# Reshaping a minibinder against a flax Gnk2-homologous domain

An isoleucine on a helix near the start of the target chain lay at the centre of this site, with side chains from two binder helices gathered around it. The target was a Gnk2-homologous domain-containing protein from Linum, possibly just one domain of it, and the binder had 93 residues. Every structure and outcome here was computed rather than measured, so experiments might tell a different story.

Target sequence: MRGLALISLGEAIDTAQPGHEPSCKVYIEGYLTVVASAYCFHSVSPGDCKDCLHKTRTRLMDKVCAGSFGGQLEVGDCWVKYDATRFC

Starting binder: SSAERRYLMKLGTTAFPLANADVSASQQKEAVDTLKDLRDKAPDIGFKKKEVKDLQDLSNDLIDIINASDVVDKKKASKVMDRFDDFVVEFMN

The two are predicted to dock like this:
């Protein structure tokens, strides 16, 4: 699950824009659904947004168990979330 | 790159049910077909030569697990899934 979470969050982070709706990526394969979301608050630059999201993703992935089906973390001006069982 | 992440997502979402669910014979056949395609396409995606070999080894090992028995050995599939996770951690770093 850790690998799928990292890939999904990477896609969501790449499309995140400060001051816009949270970025969301959904992957469906048979009965497996992986949803990843990323968001930056309005006050950050696009570069600071990406930096915040990458750091927050790394910290989240250090906190969750290797087989965890979901997690979320907010650090400062951004948050990330993944869930293996939900639609965005 | 976007192409590399799409490749890894397809490989991971194909492998995950083999380790974590009871897959039917038709799902097993579909997985084998997908894994063969991913293995054959790996050199054309943009991965480094070592990465291509590692990804092809993952696909071949999963194919062997599926073909070894009518019921997929989830313990063996889980070990291959761990190797996939390790690959992605290194690739994303």
């Amino acid at each position: 699950m850790r690998g799928l979470a990292l890939i999904s969050l990477g896609e969501a982070i790449d499309t995140a824009q400060p001051g816009h709706e949270p970025s969301c990526k959904v992957y469906i394969e048979g009965y497996l659904t992986v949803v990843a979301s990323a968001y930056c608050f309005h006050s950050v630059s696009p570069g600071d947004c990406k930096d915040c999201l990458h750091k927050t993703r790394t910290r989240l992935m250090d906190k969750v168990c290797a087989g965890s089906f979901g997690g979320q973390l907010e650090v400062g001006d951004c948050w990330v979330k993944y869930d293996a069982t939900r639609f965005c | 790159s976007s192409a590399e992440r799409r490749y890894l997502m397809k490989l991971g979402t194909t492998a995950f049910p083999l380790a974590n669910a009871d897959v039917s014979a038709s799902q097993q056949k579909e997985a084998v077909d997908t894994l063969k395609d991913l293995r054959d396409k790996a050199p054309d995606i943009g991965f480094k030569k070592k990465e291509v070999k590692d990804l092809q080894d993952l696909s071949n090992d999963l194919i062997d697990i599926i073909n070894a028995s009518d019921v997929v050995d989830k313990k063996k599939a889980s070990k291959v899934m761990d190797r996939f996770d390790d690959f992605v951690v290194e690739f994303m770093n």

That isoleucine was the target's Ile7. The binder's first and fourth helices met around it, and the first reached on toward the target's strands and loops. At each step, a script made replacements in the incumbent, the best design so far.

## Thr13Lys and Met81Arg

In the binder, Thr13 rested against the target's Glu29, and Met81 against its Leu4. Changing them to lysine and arginine was predicted to impair binding severely. No reliable bound arrangement emerged. Long, charged side chains may have fitted poorly near Leu4, though either replacement could have been responsible.

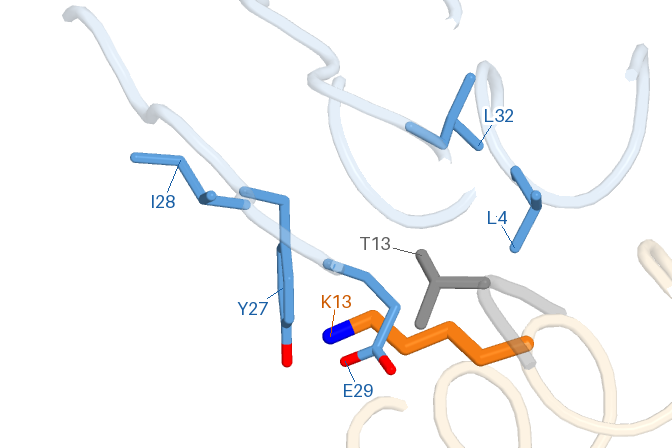
Thr13Lys near the target's Leu4, Glu29 and Leu32, with the old side chain gray, the new one orange and target residues blue. Here and below, any dashes link polar atoms that lie close in one sampled model; the text goes by what most predictions agree on, which may be fewer bonds.

## Glu51Gln and Met92Glu

Binder Glu51, on the third helix, had no lasting target contact, while Met92, on the fourth, touched the target's Leu6. The pair ranked better and was carried into a new incumbent. Gln51 stayed out of contact, but Glu92 kept Leu6 and engaged the target's Arg57 through a salt bridge and a backbone hydrogen bond. That pairing was the likeliest explanation, although the replacements were not separated.

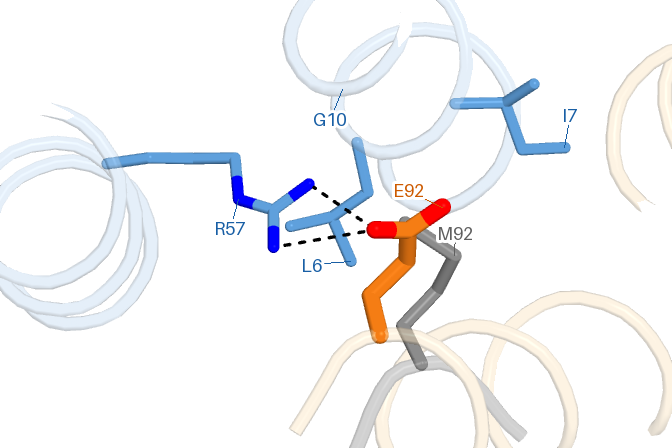
Met92Glu beside the target's Leu6 and Arg57.

## Met9Lys

On the binder's first helix, Met9 lay against the target's Ile7 and Val26. With lysine there, computed binding went down. Lys9 kept both neighbours and added a salt bridge to the target's Glu11, which perhaps failed to repay the cost of bringing a charge into greasy surroundings.

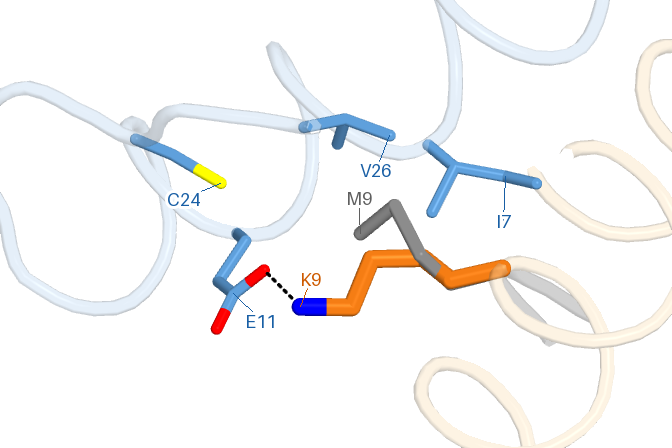
Met9Lys among the target's Ile7, Glu11 and Val26.

## Phe84Asn and Glu92Asp

The binder's Phe84 covered the target's Gly3 and Ile7, and Glu92 held its Leu6 and Arg57. Asparagine and aspartate in their places were expected to hurt badly. The complex could not be modelled with confidence, plausibly because a broad hydrophobic ring vanished just as the acid lost reach.

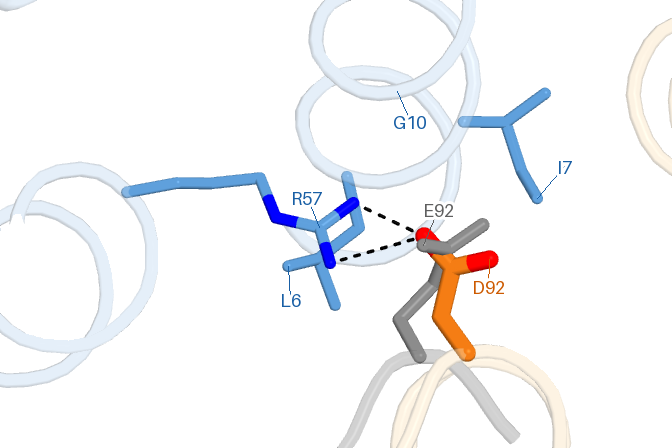
Glu92Asp near the target's Leu6 and Arg57.

## Phe84Met and Glu92Gln

The same binder positions, over the target's Gly3 and Ile7 and beside its Leu6 and Arg57, now received methionine and glutamine. This design ranked far worse. Met84 found no stable contact. Gln92 touched Leu6 and hydrogen-bonded to its backbone, but lost Arg57. Ring shape and negative charge may both have mattered.

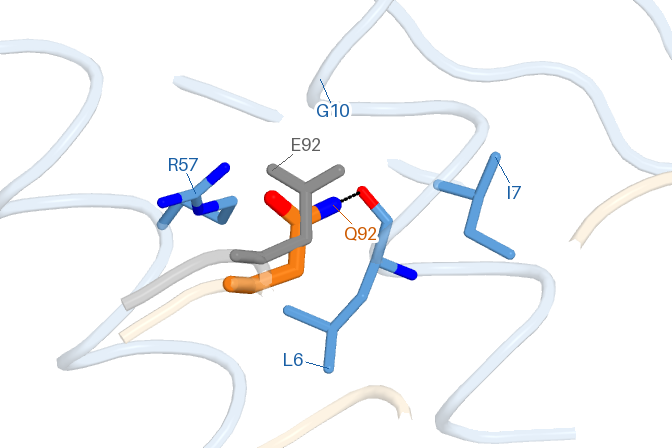
Glu92Gln with the target's Leu6, Ile7 and Arg57.

## Met9Tyr and Phe16Asp

Binder Met9 touched the target's Ile7 and Val26, while Phe16 nestled among its Met1, Leu4, Ile28, Tyr31 and Leu32. Together, the replacements were predicted to impair binding. Tyr9 reached toward the target's strands, hydrogen-bonding to the backbone of Tyr27 and Leu32. Asp16 made polar links to the target's Tyr31 and Arg86, which probably did not make up for the ring's hydrophobic burial.

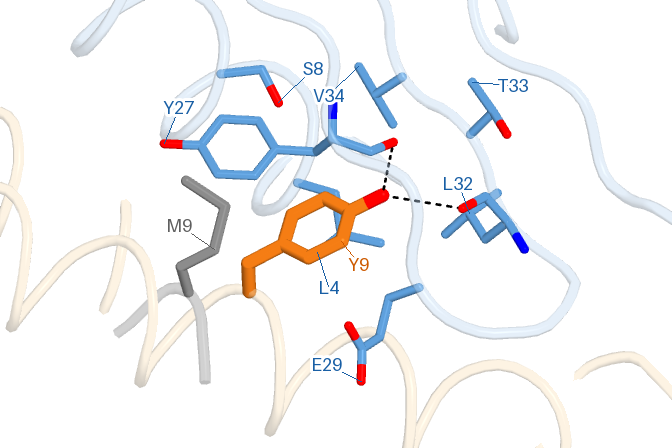
Met9Tyr among the target's Leu4, Tyr27, Glu29, Leu32 and Val34.

## Glu30Lys and Lys50Ser

Neither Glu30, on the binder's second helix, nor Lys50, on its third, touched the target consistently. Computed binding fell when they became lysine and serine. Both new residues also stayed off the interface, and the contacts did not explain the loss.

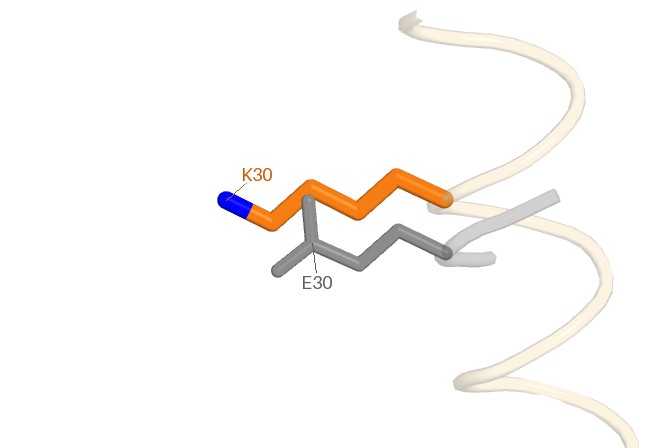
Glu30Lys, with no target residue close enough to be drawn.

## Ser2Arg and Val88Tyr

The binder's Ser2 only grazed the target's Glu11, whereas Val88 fitted against its Gly3, Leu6 and Ile7. Arginine and tyrosine here were expected to hurt greatly, and no dependable placement of the binder was found. Crowding by tyrosine in the space of a compact valine seemed likely, though Arg2 could not be excluded.

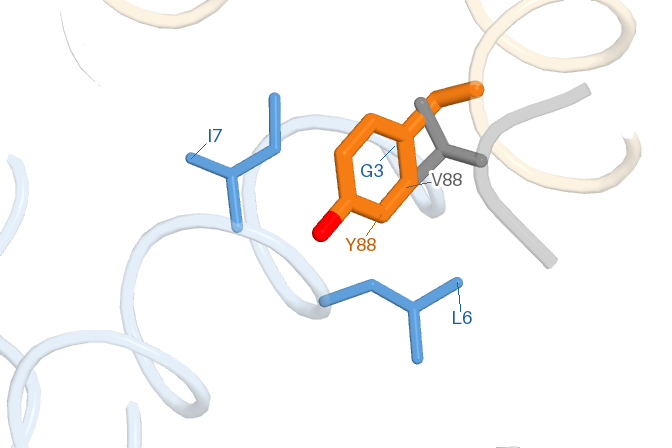
Val88Tyr against the target's Gly3, Leu6 and Ile7.

## Arg5Lys and Phe16Leu

Binder Arg5 stretched across the target's Ile7, Gly10 and Glu11 to a salt bridge with Asp14, close to the like-charged Arg57. Phe16 occupied the patch around the target's Leu4 and Leu32. The variant ranked worse. Lys5 paired with Glu11 instead of Asp14, and Leu16 kept much of the patch but lost the target's Ile28 and Tyr31. Even these conservative replacements may have sacrificed useful reach.

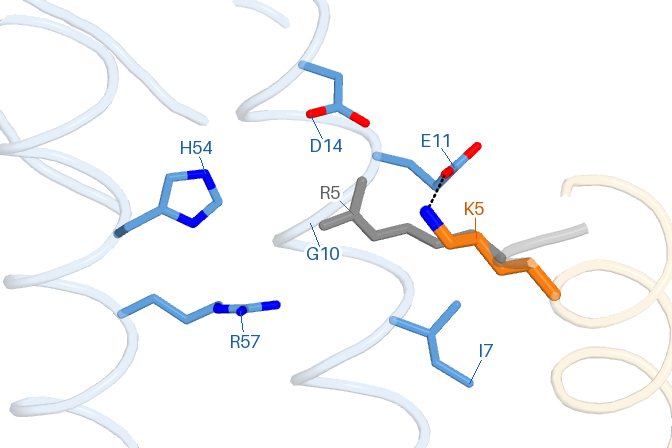
Arg5Lys near the target's Ile7, Glu11 and Asp14.

## Phe16Tyr and Ala21Ile

Phe16 and the binder's loop residue Ala21 both touched the target's Tyr31, with Phe16 also covering the neighbouring hydrophobic patch. Computed binding stayed about level, and the incumbent remained. Tyr16 retained the target's Met1 and Leu4 and hydrogen-bonded to its Gly3 backbone, while Ile21 kept Tyr31. The new bond may have offset the ring's lost packing.

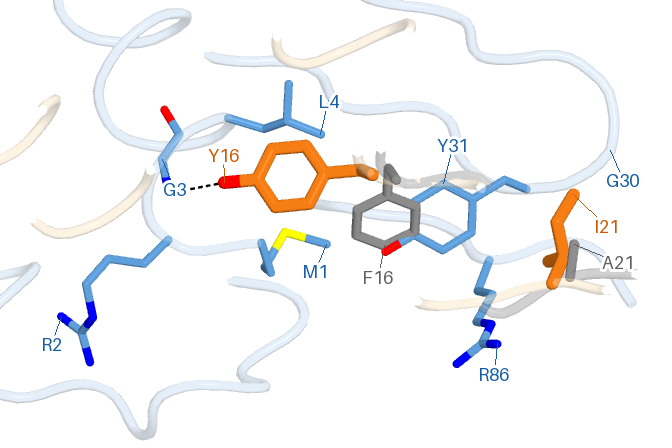
Phe16Tyr and Ala21Ile near the target's Met1, Gly3, Leu4 and Tyr31.

## Arg5His and Asn20Met

The binder's Arg5 formed its salt bridge with the target's Asp14, and Asn20 leaned on the target's Tyr31. Histidine and methionine in their places were predicted to impair binding. His5 offered hydrogen bonds to Glu11 and Asp14 but no salt bridge, and Met20 left Tyr31, merely brushing the target's Arg86. Either loss could have contributed.

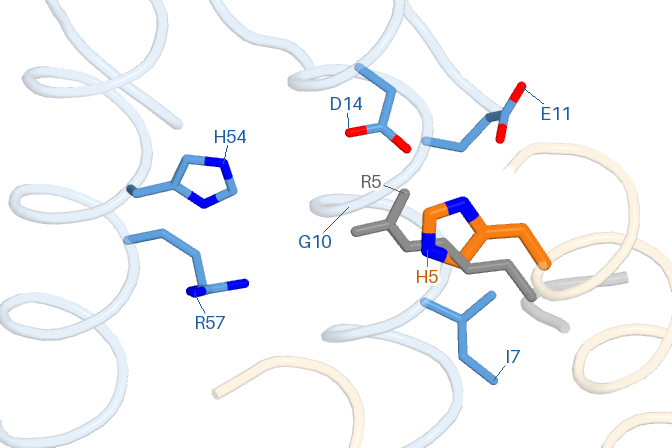
Arg5His beside the target's Gly10, Glu11 and Asp14.

## Glu92Asp

This step changed only binder Glu92, the partner of the target's Leu6 and Arg57. Computed binding went down. Asp92 preserved the salt bridge but lost the packing and the backbone hydrogen bond, suggesting that length mattered as well as charge. The drop was milder than when Phe84Asn accompanied it, which implicated the loss of Phe84 in that earlier result.

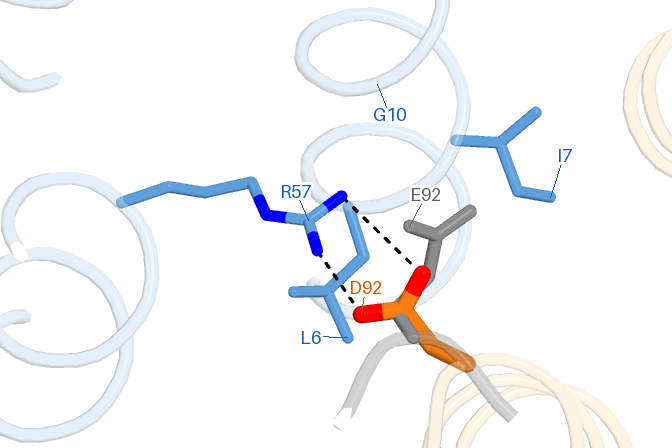
Glu92Asp with the target's Leu6, Gly10 and Arg57.

## Arg5His and Met9Ile

Binder Arg5 and Met9 shared the target's Ile7, with the former also reaching Asp14 and the latter Val26. This combination was expected to hurt. Ile9 kept methionine's partners, while His5 again traded the salt bridge for hydrogen bonds. The repetition pointed toward the missing positive charge, without isolating it.

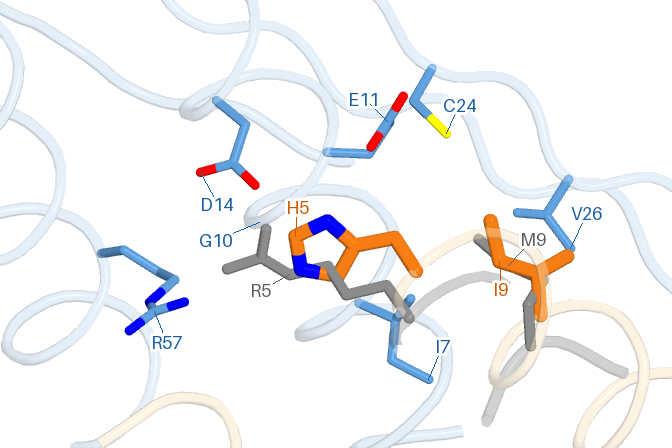
Arg5His and Met9Ile around the target's Ile7, Glu11, Asp14 and Val26.

## Phe16Gly and Asn20Ala

The binder's Phe16 filled the patch lined by the target's Met1, Leu4 and Leu32, and Asn20 touched its Tyr31. With glycine and alanine, the design ranked much worse. Neither small residue held on to the target. The patch was presumably left uncovered, and glycine may also have loosened the binder's helix.

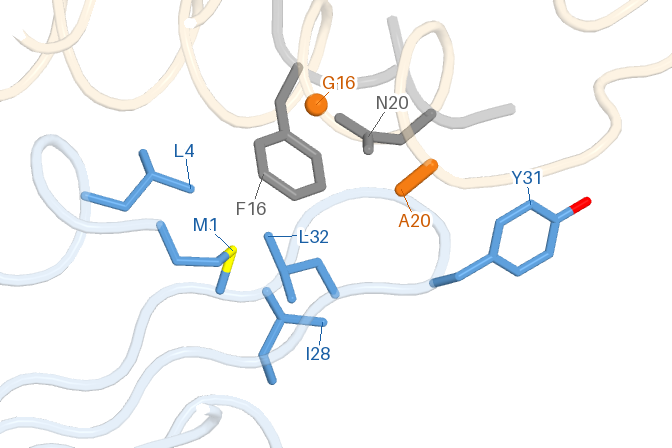
Phe16Gly and Asn20Ala near the target's Met1, Leu4, Tyr31 and Leu32.

## Pro17Met

Pro17, within the binder's first helix, sat against the target's Ile28. Methionine there was predicted to improve binding, and this design became the incumbent. Met17 lay on the target's Tyr31, while binder Met9 picked up the target's Val34 and binder Met81 regained Leu4. Methionine packs well on aromatic rings, and removing proline may also have let the helix settle more favorably.

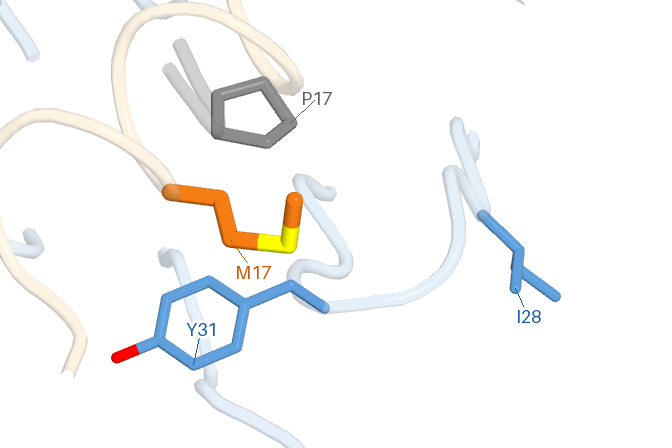
Pro17Met beside the target's Ile28 and Tyr31.

## Arg6Ala and Ala21Glu

Binder Arg6 scarcely reached the target's Tyr27, and Ala21 touched its Tyr31. The replacements ranked about even with the incumbent and were not kept. Ala6 remained marginal, and Glu21 added a salt bridge to the target's Arg86. Lost packing elsewhere, on the target's Leu4 and Leu32, may have cancelled any benefit.

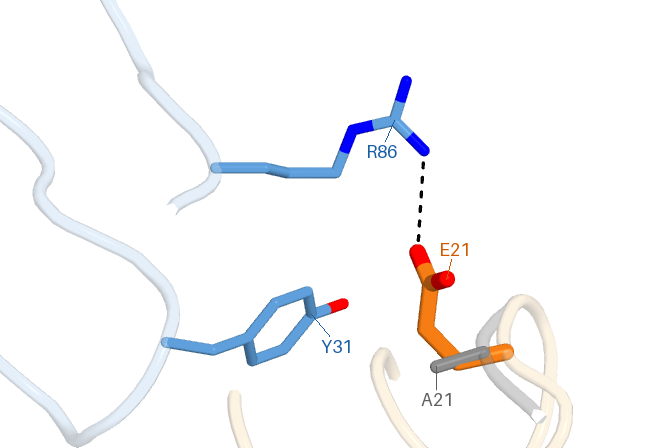
Ala21Glu near the target's Tyr31 and Arg86.

## Pro17Met, Glu51Gln and Met92Glu together

The best design carried these three replacements. It ranked far better than the start, with a confidently predicted interface.

Final binder: SSAERRYLMKLGTTAFMLANADVSASQQKEAVDTLKDLRDKAPDIGFKKKQVKDLQDLSNDLIDIINASDVVDKKKASKVMDRFDDFVVEFEN

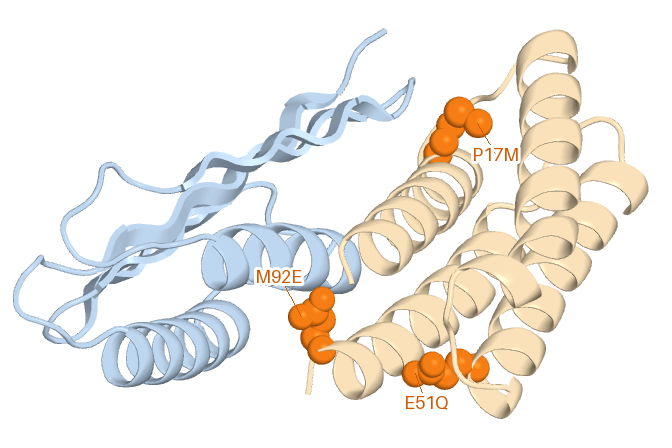
The whole final complex, with the target pale blue, the binder pale orange and side chains that differ from the start as orange spheres.

## What this target wants from a binder

The predictions favored hydrophobic cover over the target's Gly3, Leu4, Leu6 and Ile7, supplied by binder Leu8, Met9, Met81, the ring of Phe84 and a compact Val88. Alongside, they favored an aromatic residue at binder position 16, near the target's Met1 and Leu32, and methionine rather than proline at 17, against its Tyr31.

At the rim, they favored long, complementary charges: binder Arg5 toward the target's Glu11 and Asp14, and binder Glu92 toward its Arg57. They disfavored shortening that glutamate or putting lysine at position 9. Paired replacements also argued, less cleanly, against removing the rings at 16 and 84, enlarging 88, or placing positive charges at 13 and 81. An extra salt bridge was no guarantee of better predicted binding, and looked most useful when the side chain also packed well.